The target is a PEGA domain-containing protein from Nitrospinaceae.

Target sequence: MQYIQVKYPERRQVLMDDVEVGFTRDREGKECVLEIPEGSHTIRLGGLHDFLPLAQDVDLSQTSRDNPQRLEFIPATDRIPAP

Starting antibody Fv, with VH and VL each numbered sequentially: VH: QVQLPESGPRLVKPSETLSLTCSVSGESITSNPGYWTWIRQHPGKGLEWIGNIYLREITDYSPSLKTRLTISIDTSKNQFYLRLNSATAADTAVYYCARLGVIRIDGEYYAEGMDVWGQGTTVTVSS VL: DIVMTQSPLSLPVTPGEPASISCRSSQSVYYDDGISLLDWYLQKPGQSPQLLIYLASRRASGVPDRFSGSGSGTYFTLKISRVEAEDVGVYYCMQSLLPPITFGQGTKVEIK

Every structure and binding outcome described here was computed, and none was measured in an experiment.

## Step 1: Two VH tyrosines

With VH Y35→F and Y109→K, the design was predicted to bind more tightly and became the running best. In CDR-H1, Y35 had hydrogen-bonded to the target's D50 and R79. F35 gave up those bonds and rested against target L48 and H49. In CDR-H3, position 109 traded contact with target R79 for a salt bridge to D50. The lysine may have supplied a better partner for that acid, though neither swap was tried alone.

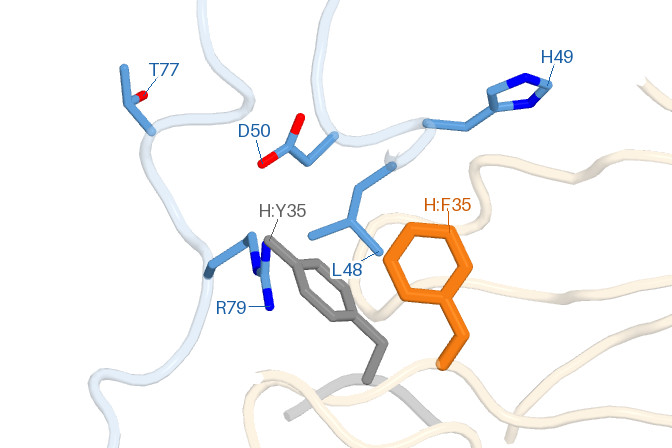
VH Y35→F near target L48, H49, D50 and R79, with the old side chain in gray, the new one in orange and the target in blue. Dashes in these pictures mark polar contacts in a single prediction; the discussion ignores those that don't recur across predictions.

## Step 2: VH 35, 108 and 109

VH F35→Y, E108→L and K109→Y were predicted to be very harmful together. No reliable bound arrangement emerged, so there were no new contacts to read. The swaps removed the lysine that paired with target D50 and an acid lying near target R11. Since the starting design had docked with both tyrosines, E108→L may have contributed.

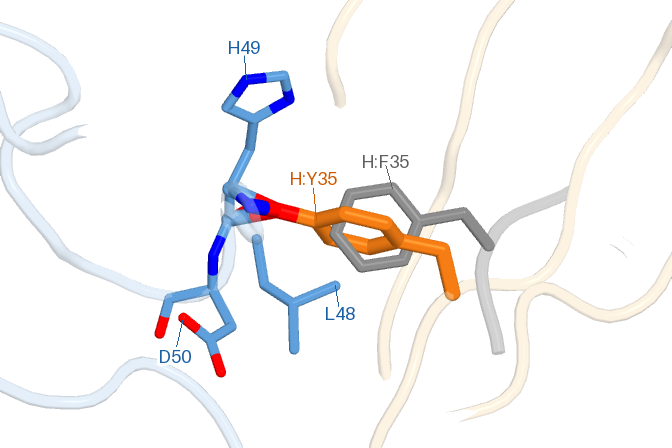
VH F35→Y with target L48, H49 and D50.

## Step 3: A hydroxyl in CDR-L1

VL Y31→F left the design predicted to bind more weakly. The tyrosine had hydrogen-bonded to the backbone of target Q13 while touching Q13, F23 and G46. Phenylalanine lay against R12, Q13, G46 and G47, but lost both the bond and the F23 contact. The two side chains differ by one hydroxyl, which suggests that this polar anchor mattered.

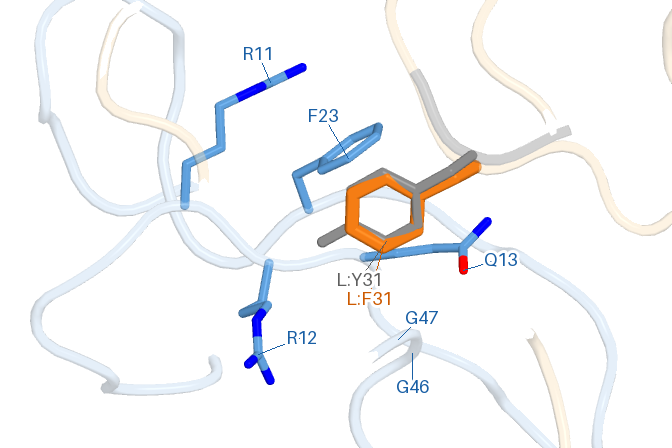
VL Y31→F among target R12, Q13, F23, G46 and G47.

## Step 4: Side-chain size at VH 111

The single swap VH A111→L was predicted to be helpful and joined the running best. This CDR-H3 alanine had only grazed the target's L48, whereas leucine reached far enough to pack against it. VL P99 also met L48, and VH E57 and I58 met target I80. Covering more of an exposed hydrophobic side chain was the likely benefit.

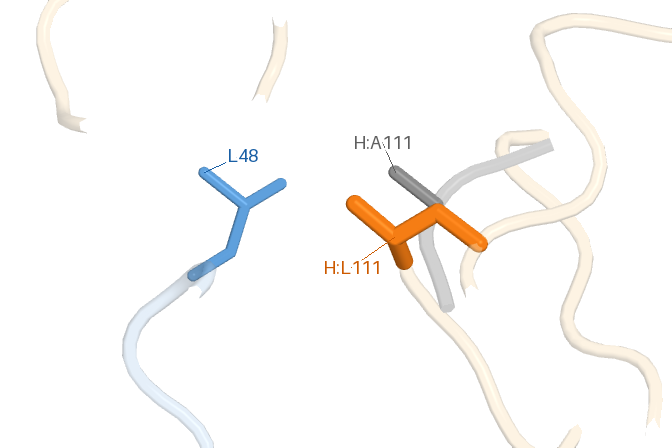
VH A111→L beside target L48.

## Step 5: CDR-H2 and CDR-L3

A design carrying VH R56→F and D60→L plus VL L97→Q and P99→E was predicted to bind more tightly, and all four swaps were kept. In VH, two charged residues that had hardly reached the target became hydrophobic contacts, F56 with target P83 and L60 with target H49. VL E99 exchanged proline's contact with target L48 for a salt bridge to R44, while VH V102 and K109 picked up contacts with L48.

VL Q97 only brushed target Q13, and its position lost a backbone hydrogen bond to G47. The new packing and charge pair plausibly outweighed that loss, but their shares could not be separated.

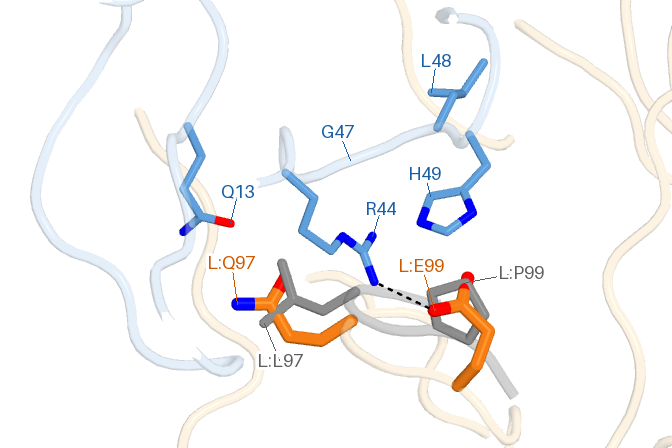
VL P99→E and L97→Q with target Q13, R44, G47, L48 and H49.

## Step 6: Three aromatic rings

Combining VH F35→Y and F56→Y with VL Y31→W was predicted to be harmful. VL W31 added contact with target F23 but lacked the bond to the Q13 backbone. VH Y56 no longer lay against target P83, and VH V102 and K109 came away from L48. New interactions, including a hydrogen bond from VH Y35 to the target's H49 backbone and a salt bridge from VH E108 to R11, apparently did not compensate.

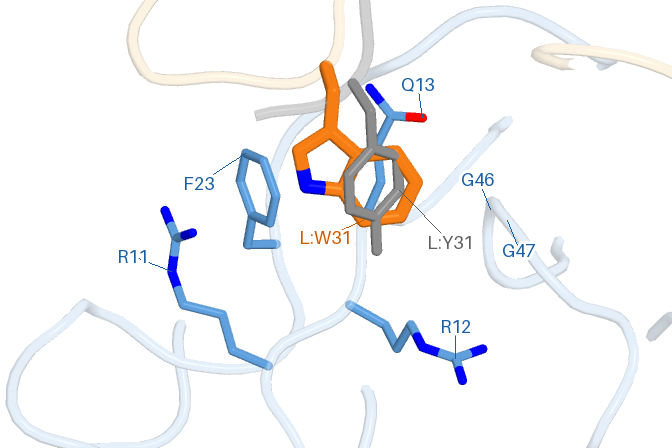
VL Y31→W among target Q13, F23, G46 and G47.

## Step 7: Side-chain size at VL 98

After VL L98→A, the design was predicted to bind much more weakly. The CDR-L3 leucine had rested against target D18, while alanine made only glancing contact with R44. Its neighbor VL Q97 gained a hydrogen bond to target Q13, yet the penalty was large. Leucine's bulk probably filled space at this edge of the interface, even though its partner was a charged residue.

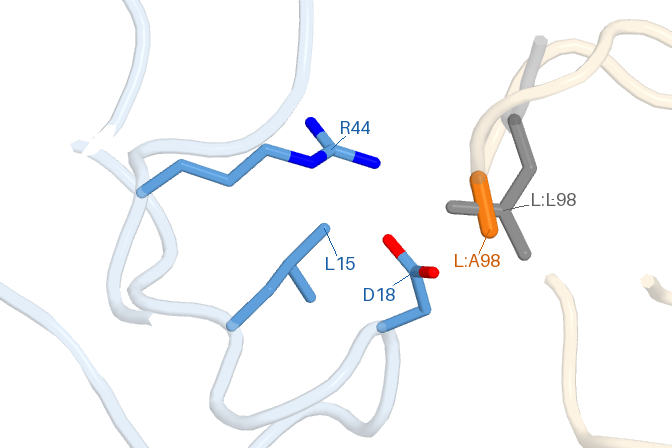
VL L98→A near target L15, D18 and R44.

## Step 8: Swaps across three loops

The predicted effect of VH E57→G, K109→Y and E112→R with VL Y31→L was very harmful, and the complex could not be modelled with confidence. In the running best, VH E57 touched target I80, VH K109 paired with D50, and VL Y31 bonded to the Q13 backbone. Removing all three side chains may have been too much, even though K109 had sat near the like charge of target R12. VH E112 had no consistent partner.

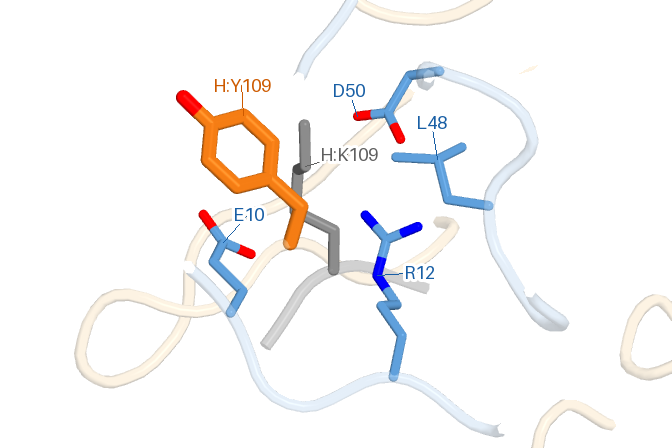
VH K109→Y with target E10, R12, L48 and D50.

## Step 9: VH 55 and VL 31

Pairing VH L55→F with VL Y31→I gave a design predicted to bind far more weakly. In CDR-H2, L55 had nestled against target A76, T77 and I80, but phenylalanine found no lasting contact. Nearby VH residues also lost hold of target I80 and P83. VL I31 still touched target Q13, without the hydrogen bond or the contacts with G46 and G47. Both ends of the interface were disturbed, so either swap could have been responsible.

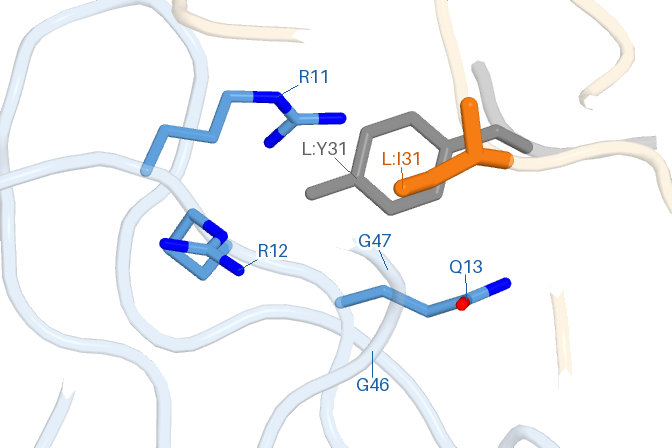
VL Y31→I near target Q13, G46 and G47.

## Step 10: CDR-H2 and CDR-L1

VH Y54→G, VL D33→E and VL L37→Y were together predicted to be strongly harmful. Glycine left nothing where VH Y54 had leaned on target D50, and neighboring VH L55 lost A76 and I80. The VL changes looked milder, since E33 kept the salt bridge to target R27 and Y37 gained contact with G47. That made the missing VH ring the likeliest cause, although it was not tested separately.

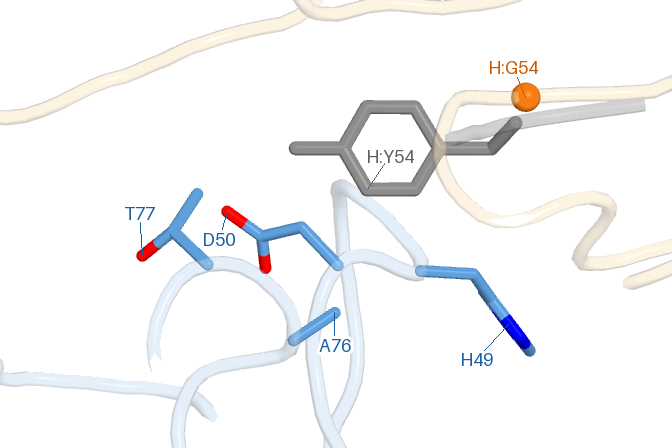
VH Y54→G near target H49, D50, A76 and T77.

## Step 11: Three added methyl groups

With VH G34→A, VH V102→I and VL S96→T, predicted binding was tighter, and this design became the running best. VH I102 lay against target L48 as valine had, perhaps covering it more fully, and VH F35 gained contact with D50. Neither VH A34 nor VL T96 steadily touched the target. They may have adjusted their loops, but the contacts did not settle why the trio helped.

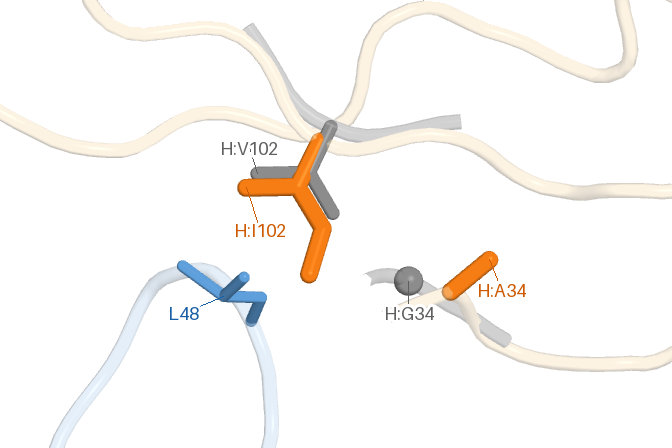
VH V102→I and G34→A with target L48.

## Step 12: Tryptophan in CDR-H2

On its own, VH L55→W was predicted to be harmful. Tryptophan retained leucine's contacts with target A76 and T77 and added hydrogen bonds to the backbone of A76 and R79. Across the interface, VL Y31 lost touch with target G46. The contacts did not readily explain the result, but together with step 9 it suggested that this site accommodates leucine more easily than an aromatic ring.

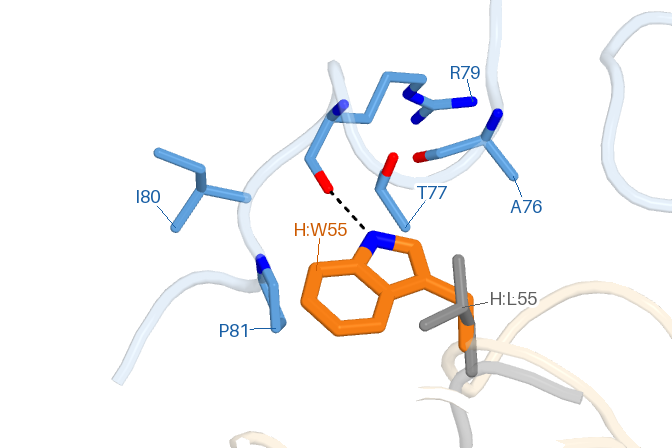
VH L55→W among target A76, T77, R79, I80 and P81.

## Step 13: An isomer at VH 60

VH L60→I was predicted to be harmless, with no clear gain, so the running best kept leucine. Isoleucine preserved the contact with target H49 and also reached target L54. This CDR-H2 position seemed to accept either shape of hydrophobic side chain.

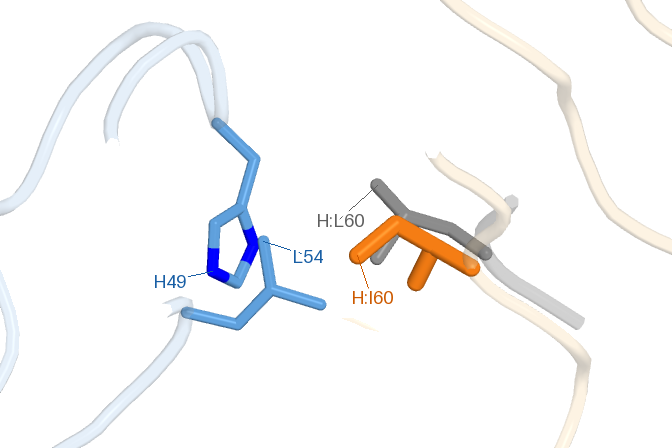
VH L60→I beside target H49 and L54.

## Step 14: Charge at VH 112

Reversing a CDR-H3 charge with VH E112→R left predicted binding about the same, and the swap was not kept. Neither side chain made sustained contact with the target, which probably explains the indifference. It also made this swap an unlikely cause of the loss in step 8.

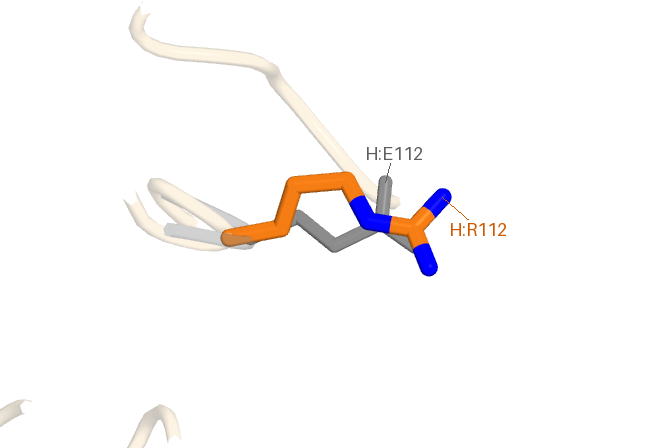
VH E112→R, with no target residue close enough to be drawn.

## Step 15: All three VH loops

The combination of VH F35→Y, F56→R, R104→K and K109→Y was predicted to bind much more weakly. The antibody shifted on the target. VH Y109 moved to target I80 and the P81 backbone, abandoning L48 and the D50 salt bridge. VH Y35 bonded to the target's H49 backbone but lost phenylalanine's packing. VH K104 reached target P83, R56 only skimmed D78, and L55 left A76 and T77. The new contacts seemed a poor substitute for the grip around L48 and D50.

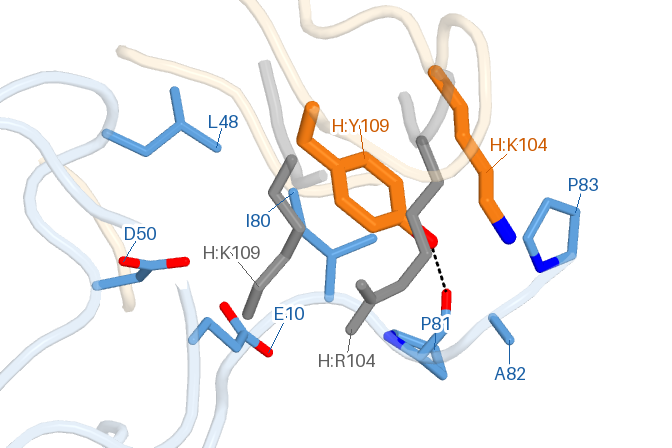
VH K109→Y and R104→K with target L48, D50, I80, P81 and P83.

## What this target wants

The best design overall came from step 11 and was predicted to bind far more tightly than the start, with a confidently modelled interface. It carried VH G34→A, Y35→F, R56→F, D60→L, V102→I, Y109→K and A111→L, along with VL S96→T, L97→Q and P99→E.

Final sequence: VH: QVQLPESGPRLVKPSETLSLTCSVSGESITSNPAFWTWIRQHPGKGLEWIGNIYLFEITLYSPSLKTRLTISIDTSKNQFYLRLNSATAADTAVYYCARLGIIRIDGEKYLEGMDVWGQGTTVTVSS VL: DIVMTQSPLSLPVTPGEPASISCRSSQSVYYDDGISLLDWYLQKPGQSPQLLIYLASRRASGVPDRFSGSGSGTYFTLKISRVEAEDVGVYYCMQTQLEPITFGQGTKVEIK

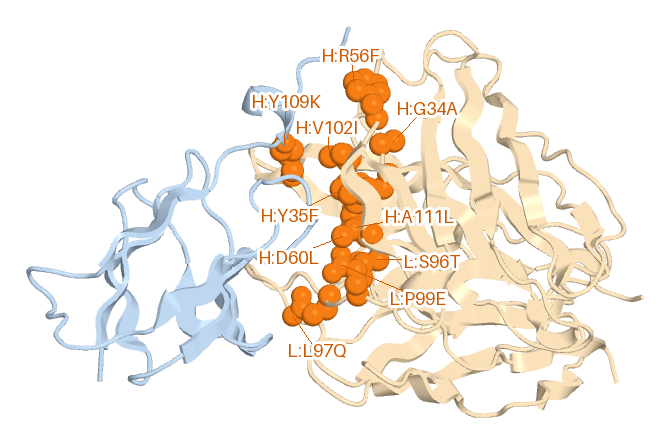
The final complex, with the target in pale blue, the binder in pale orange and side chains that differ from the start as orange spheres.

The predictions favored hydrophobic cover for the target's L48–H49 loop segment. VH F35, I102 and L111 gathered around L48, with the clearest evidence for L111, and either leucine or isoleucine at VH 60 served for H49. Beside them, VH Y54 packed against target D50, and VH L55, E57 and I58 covered A76, T77 and I80.

Complementary charges surrounded this core. VH K109 paired with target D50, while VL D32, D33 and E99 met the target's R11, R27 and R44, though none of these pairs was tested alone. The predictions also favored tyrosine at VL 31, the only residue tried there that bonded to the target's Q13 backbone, and the bulk of leucine at VL 98 against D18.

The swaps to avoid, on these predictions, were shrinking VL 98, replacing VL Y31 and putting a large ring at VH 55. Restoring tyrosine at VH 35 or 109 and reducing VH 54 to glycine also accompanied weaker predicted binding, though always alongside other changes. Extra hydrogen bonds were no guarantee of a gain, and the favored designs improved the fit around L48 while keeping the anchors on either side.